The target is a thiamine-binding protein domain-containing protein from Balneolaceae.

Target sequence: MITTAQFTYIPLKASDPRESIDYLLELVAQHDVEVDVNYMSTSVRGETEVVFELIREMYDTMTIEKEEFRFHVELLSPESADKDPLDIPEA

Starting minibinder sequence: QRRIRSDETLSAAVFVRPDPAAGPERYTVMMPAYDAADAPVFAEKVENVAIDADGRFEVDVEDQGVVRVEVDIENPKPGAHRGTVRALN

All structures and binding outcomes described here come from computation, and none has been measured.

## Design 1: A13V

Predicted binding affinity following A13V turns out higher than that of the starting design. Ala13, on the binder's first strand, only grazes target Leu27 and Glu57, whereas valine packs against Leu27. The added methyl groups probably close a small gap beside this hydrophobic helix residue. The edit is kept, and this design becomes the reference, the best so far and the basis for the next edit.

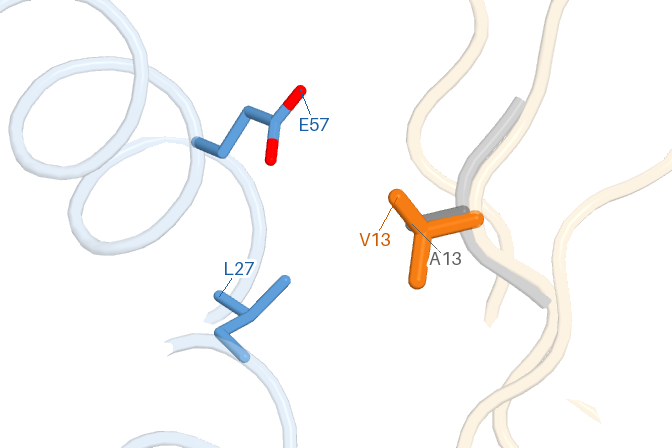
Close-up of A13V, with the old side chain in gray, the new one in orange, and target Leu27 and Glu57 in blue. Throughout, dashed lines are the polar contacts of just the one model drawn; some don't hold up in repeat predictions, and the text doesn't count them.

## Design 2: P40L

For P40L, the predicted outcome is a gain of affinity. Pro40 lies in a binder loop, at the limit of contact with target Arg56 and Asp60. Leucine reaches farther and rests against Asp60. This added packing plausibly accounts for the gain, although removing proline also relaxes a constraint on the loop backbone. The reference now carries A13V+P40L.

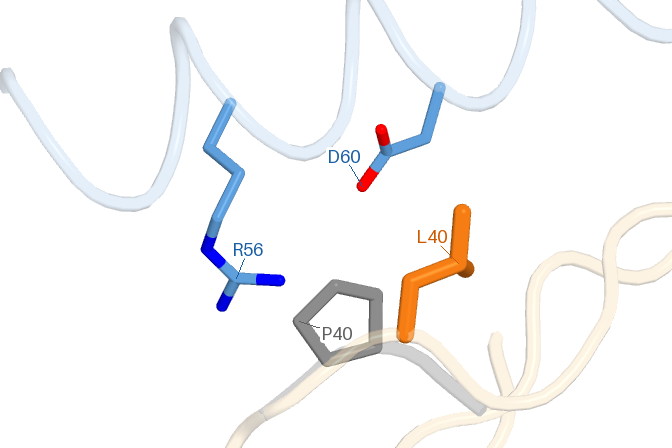
P40L is shown with target Arg56 and Asp60.

## Design 3: V13L

The V13L mutant shows diminished target binding in the model. Leu13 retains the contact with target Leu27 and extends to Glu57, but the binder's sixth strand loses ground. There, Ala80 gives up its backbone hydrogen bond to target Glu26, and Arg82 its hydrogen bond and packing with target Gln30. The larger side chain appears to fit only at the expense of these interactions, and Val13 stays.

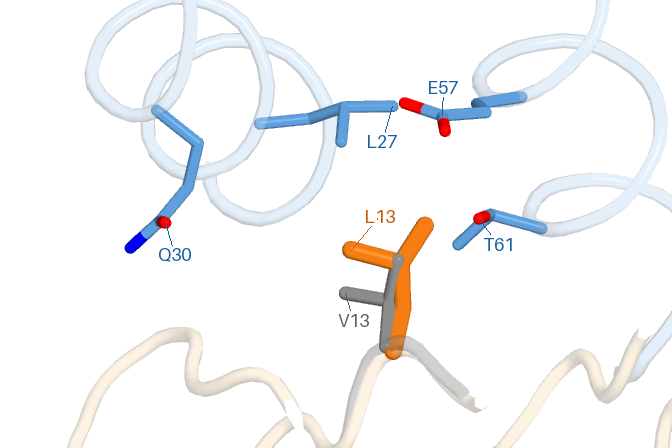
V13L is shown among target Leu27, Gln30, Glu57 and Thr61.

## Design 4: V13N

If V13N is made, the binder is predicted to bind the target far worse. Asparagine forms a hydrogen bond to target Glu57 in place of valine's packing against Leu27. Binder Lys45 also stops packing against target Glu65, and binder Arg82 loses its hydrogen bond to target Gln30. A polar contact seems a poor exchange here: the variants at position 13 suggest a nonpolar space that alanine underfills and leucine crowds. The reference is unchanged.

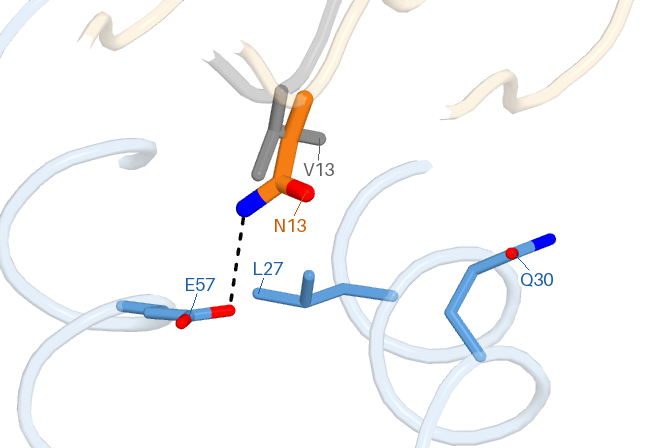
V13N is shown beside target Leu27, Gln30 and Glu57.

## Design 5: G79S

The edit under evaluation is G79S, and the result is a far looser predicted binder than the reference. Gly79, on the binder's sixth strand, makes only marginal contact with target Glu26. The serine variant cannot be placed reliably on the target, so its contacts are unknown. Glycine may be needed for close approach or for a backbone conformation that serine adopts less readily, and it is retained.

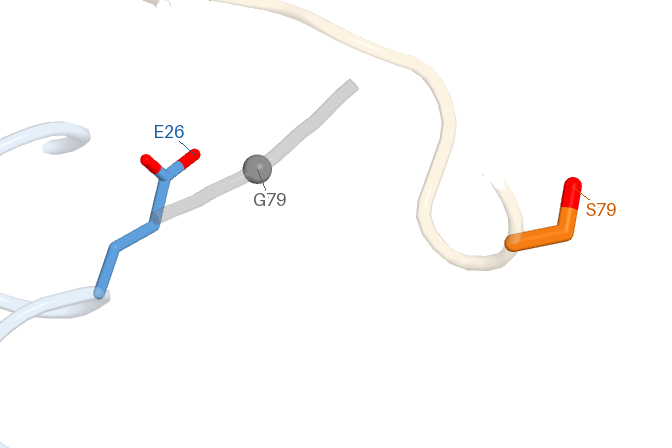
The G79S variant is laid onto the reference pose, with target Glu26 drawn.

## Design 6: A43G

Computed affinity following A43G is lower. The methyl group of Ala43, on the binder's third strand, sits against target Ile64, which glycine scarcely reaches. Binder Pro32 picks up contact with Ile64, but packing is lost between binder Lys45 and target Glu65 and between binder Arg82 and target Gln30. The missing methyl group and glycine's weaker preference for strands could both contribute. The edit is dropped.

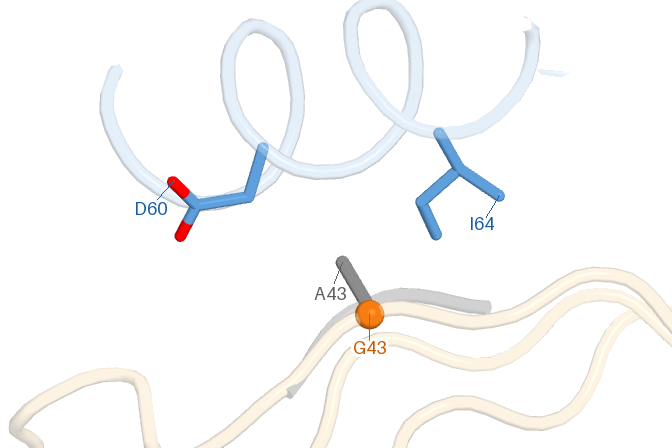
A43G is shown with target Asp60 and Ile64.

## Design 7: A43E

For A43E, the prediction is a large loss of affinity. Alanine's small nonpolar contact with target Ile64 gives way to a complex too uncertain to interpret. Glutamate would bring both bulk and negative charge to a hydrophobic spot near target Asp60, and either could be unfavorable. The reference keeps Ala43.

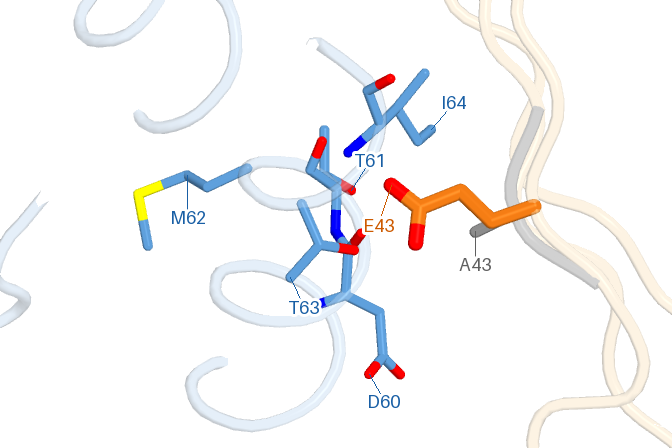
The A43E variant is overlaid on the reference pose beside target Asp60 through Ile64.

## Design 8: P32I

The P32I mutant has sharply diminished predicted binding. Pro32, on the binder's second strand, lightly brushes target Asp60, Thr61 and Ile64, and the isoleucine variant yields no dependable binding geometry. Sparse contact therefore need not mean room for a larger residue. Isoleucine may crowd the target helix, or proline may set a local shape that the strand requires. Pro32 is retained.

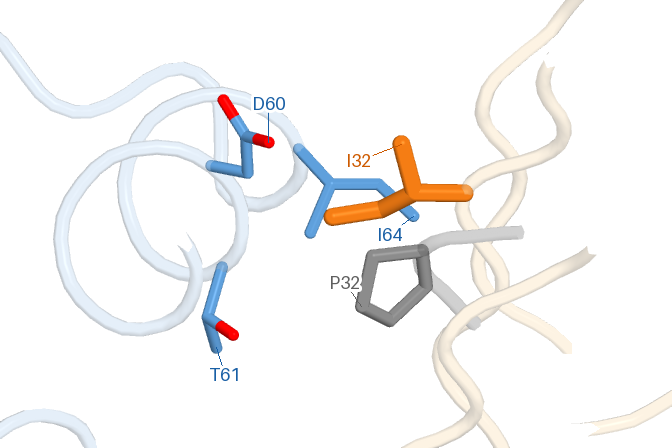
P32I is shown with target Asp60, Thr61 and Ile64.

## Design 9: F15Y

With F15Y, the binder is expected to bind the target much worse. Phe15, on the first strand, nestles against target Tyr23, Leu27 and Thr61. Tyrosine keeps these contacts and adds a hydrogen bond to Thr61, while binder Arg82 gains one to target His31. However, Arg82 loses its packing and hydrogen bond with target Gln30, and binder Ala80 loses its backbone hydrogen bond to target Glu26. Accommodating a hydroxyl in this largely nonpolar patch probably costs more than the new bonds return, so Phe15 stays.

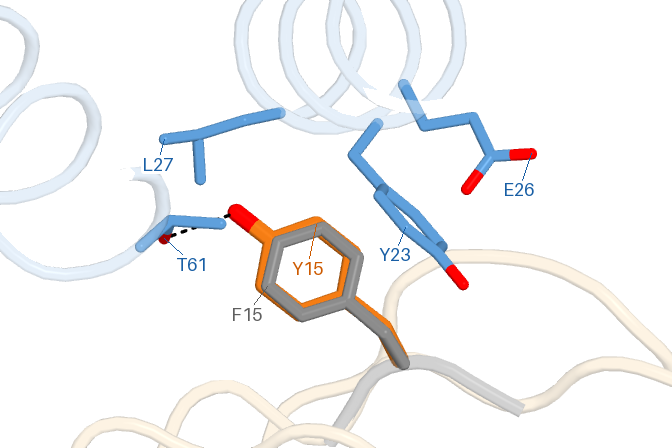
F15Y is shown among target Tyr23, Glu26, Leu27 and Thr61.

## Design 10: Y34N

Evaluation of Y34N gives a far looser modelled binder than the reference. Tyr34, on the binder's second strand, lies across target Arg56, Glu57 and Asp60 and forms a hydrogen bond to Asp60. No trustworthy complex emerges with asparagine. Although it can form hydrogen bonds, it is probably too short to reproduce either the reach of the hydroxyl or the broad contact of the ring. The edit is not carried forward.

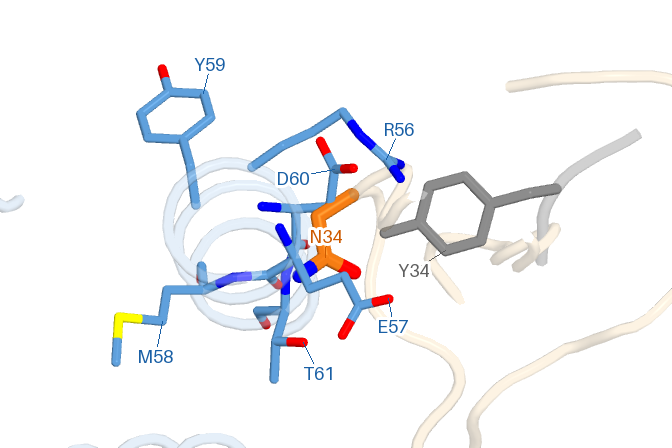
The Y34N variant is placed on the reference pose alongside target Arg56 through Thr61.

## Design 11: F15D

Predicted affinity following F15D turns out far lower. The edit removes the binder ring that covers target Tyr23, Leu27 and Thr61, and the variant's position on the target is unresolved. Aspartate would leave that surface poorly covered and introduce a negative charge near target Glu26. Together with F15Y, this suggests a need for a large, wholly nonpolar side chain. The reference keeps phenylalanine.

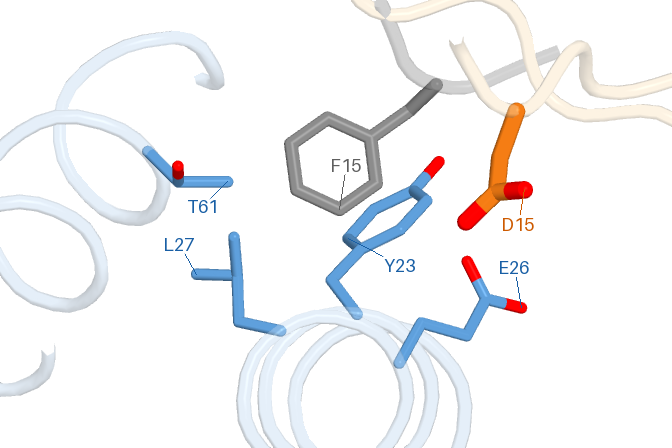
The F15D variant is laid onto the reference pose with target Tyr23, Glu26, Leu27 and Thr61.

## Design 12: M30R

For M30R, the computed outcome is a large loss of affinity. Met30, on the binder's second strand, packs against target Tyr23, Ile64 and Glu65, whereas the arginine variant has no reliable bound arrangement. Both side chains are long and flexible, but burying a charged group against tyrosine and isoleucine is likely to be costly, even with a glutamate nearby. Met30 remains.

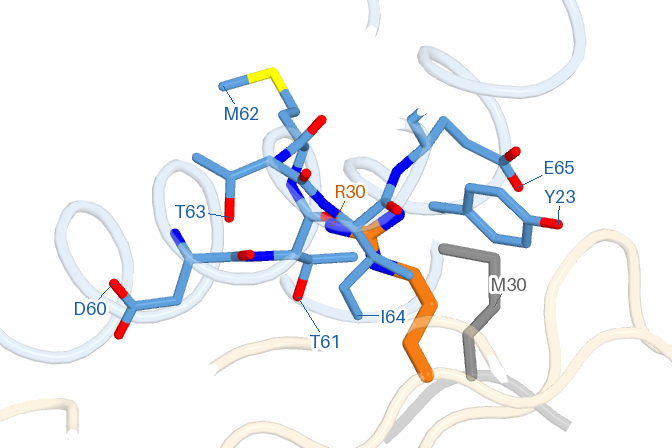
The M30R variant is superimposed on the reference pose near target Tyr23 and Asp60 through Glu65.

## Design 13: R17K

In the R17K mutant, predicted target binding is diminished. Arg17, on the binder's first strand, leans on target Tyr23 and forms a salt bridge with Glu26. Lysine instead pairs with target Glu19 and hydrogen bonds to Tyr23. Elsewhere, binder Arg82 gains a hydrogen bond to target His31 but stops packing against Gln30, and binder Ala80 loses its backbone bond to target Glu26. Charge alone appears insufficient to replace arginine, which stays in the reference.

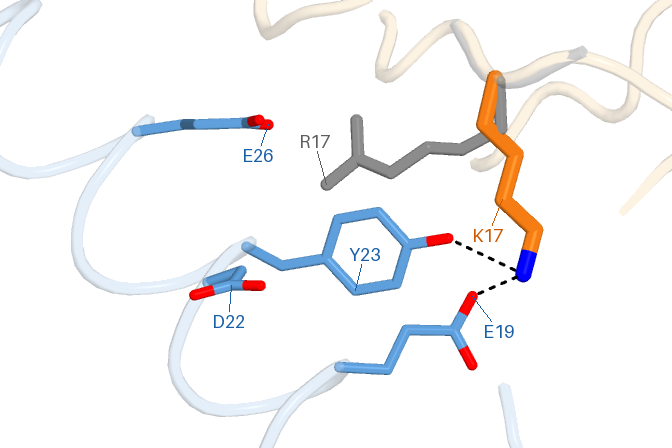
R17K is shown with target Glu19, Asp22, Tyr23 and Glu26.

## Design 14: A43R

If A43R is made, the binder is predicted to bind far worse. A long cationic side chain replaces the methyl group that meets target Ile64, and the model cannot settle on a complex. Because glutamate also fares badly, size or charge burial is a likelier cause than the sign of the charge. With glycine apparently too small, alanine remains the best fit among the residues tried.

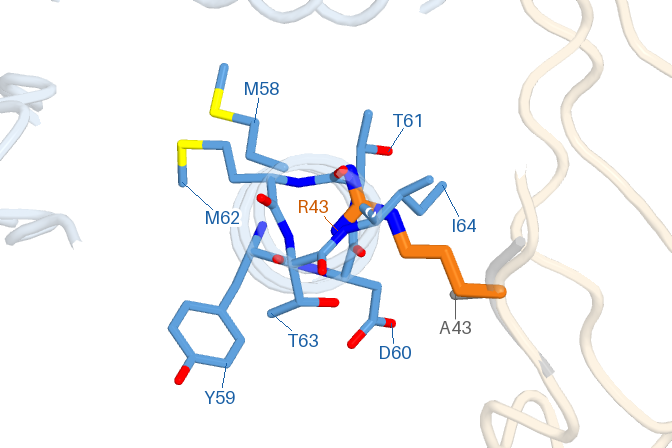
The A43R variant is overlaid on the reference pose beside target Met58 through Ile64.

## Design 15: Y34F

The edit evaluated is Y34F, and the resulting binder is predicted to be much looser than the reference. Phenylalanine retains the ring that lies against target Arg56, Glu57 and Asp60 but lacks the hydroxyl that bonds to Asp60. The variant's placement is too uncertain to show whether the ring contacts survive. Since only the hydroxyl is removed, its hydrogen bond is probably an important anchor. Tyr34 is kept.

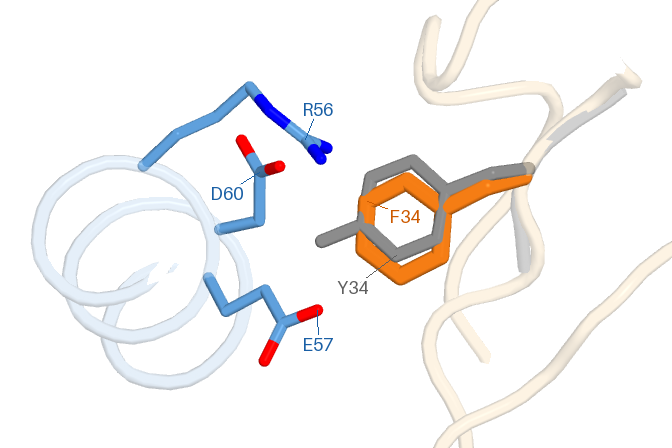
The Y34F variant is placed on the reference pose with target Arg56, Glu57 and Asp60.

## Design 16: A80Y

Modelled affinity following A80Y is much lower. Ala80, on the binder's sixth strand, packs against target Glu26 and makes backbone hydrogen bonds to Glu26 and Gln30. Tyrosine spreads over target Glu26, Leu27 and Gln30, but those backbone bonds disappear, as do the hydrogen bond and packing between binder Arg82 and Gln30. The bulky ring probably holds the strand away from the helix, and the edit is discarded.

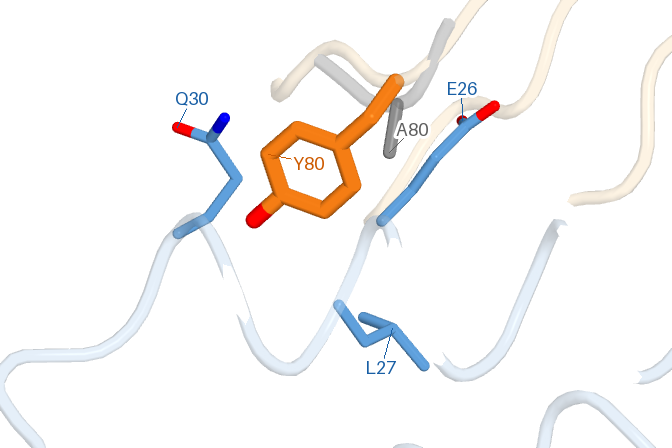
A80Y is shown against target Glu26, Leu27 and Gln30.

## Design 17: D38R

For D38R, the predicted outcome is a gain of affinity. Binder loop residue Asp38 forms a salt bridge and a backbone hydrogen bond with target Arg56 in the starting design, but hardly engages it in the reference. Arginine forms salt bridges with target Glu53 and Glu57. Matching this acidic patch seems to outweigh the accompanying loss of packing between binder Tyr34 and target Arg56. The reference becomes A13V+D38R+P40L.

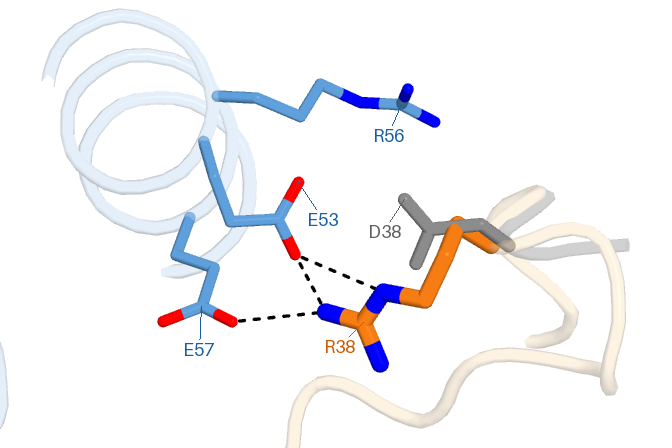
D38R is shown with target Glu53, Arg56 and Glu57.

## Design 18: Y34H

The Y34H mutant shows greatly diminished binding in the prediction. In the updated reference, binder Tyr34 still contacts target Glu57 and Asp60 and hydrogen bonds to Asp60. Histidine gives no well-defined complex. It is both aromatic and able to donate a hydrogen bond, but its smaller ring probably cannot put a donor where tyrosine does. Tyr34 is again retained.

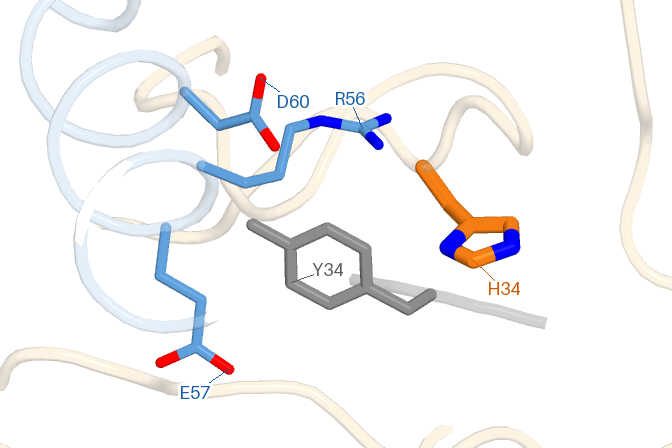
The Y34H variant is laid onto the reference pose near target Arg56, Glu57 and Asp60.

## Design 19: R17K with Arg38 present

If R17K is made in the reference that now contains Arg38, the binder is expected to bind worse. Lysine this time preserves the packing against target Tyr23, but the salt bridge with Glu26 is absent. Both lysine designs lack that bridge, which suggests that arginine's longer, broader end group is better able to engage Tyr23 and Glu26 together. The edit is not kept.

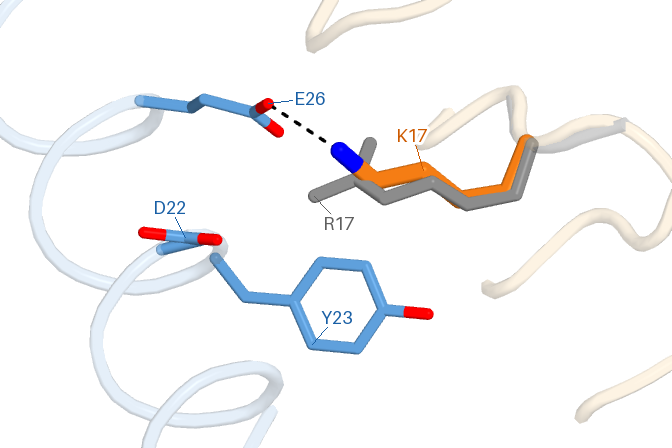
R17K is shown beside target Asp22, Tyr23 and Glu26.

## Best design and target preferences

The best design overall is design 17, carrying A13V+D38R+P40L. Its interface is modelled with confidence, and its predicted binding is far better than that of the starting design.

Final sequence: QRRIRSDETLSAVVFVRPDPAAGPERYTVMMPAYDAARALVFAEKVENVAIDADGRFEVDVEDQGVVRVEVDIENPKPGAHRGTVRALN

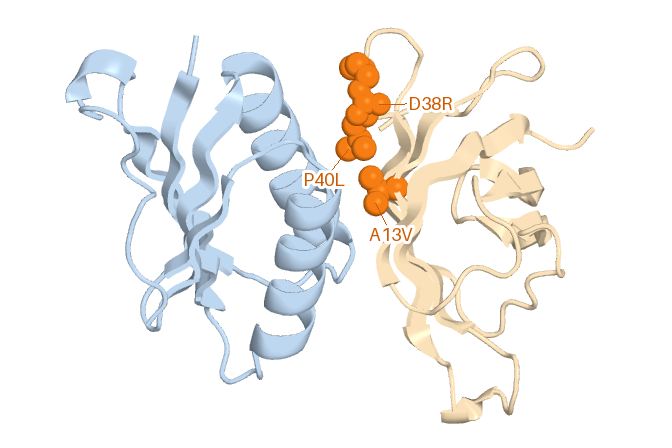
The whole final complex is shown with the target in pale blue, the binder in pale orange, and the side chains changed by A13V+D38R+P40L as orange spheres.

The predictions favor a binder that covers the target's helical face with closely fitted nonpolar side chains. Binder Val13 meets target Leu27, Phe15 covers target Tyr23, Leu27 and Thr61, and Met30 spans target Tyr23 and Ile64. A small alanine at binder position 43 suits target Ile64, while leucine at loop position 40 adds packing against target Asp60.

Around this packing, the predictions favor positive charges and hydrogen bond donors that reach the target's acidic residues. Binder Arg17 pairs with target Glu26, Arg38 with target Glu53 and Glu57, and Tyr34 with target Asp60, apparently needing both its full length and its hydroxyl. Small residues at binder positions 79 and 80 seem to let the sixth strand bond to target Glu26 and Gln30, supported by binder Arg82 at Gln30 and Glu57. Binder Glu44 and Lys45 form salt bridges with target Lys66 and Glu65, respectively, although no edit tests them or Arg82 directly.

The predictions disfavor polar or charged replacements at binder positions 13, 15, 30 and 43, extra bulk at 32, 43, 79 and 80, and glycine at 43. Even the conservative edits V13L, F15Y, R17K and Y34F lower predicted affinity. Added side-chain contacts bring no predicted benefit in the designs that also lose the sixth strand's hydrogen bonds to target Glu26 or Gln30.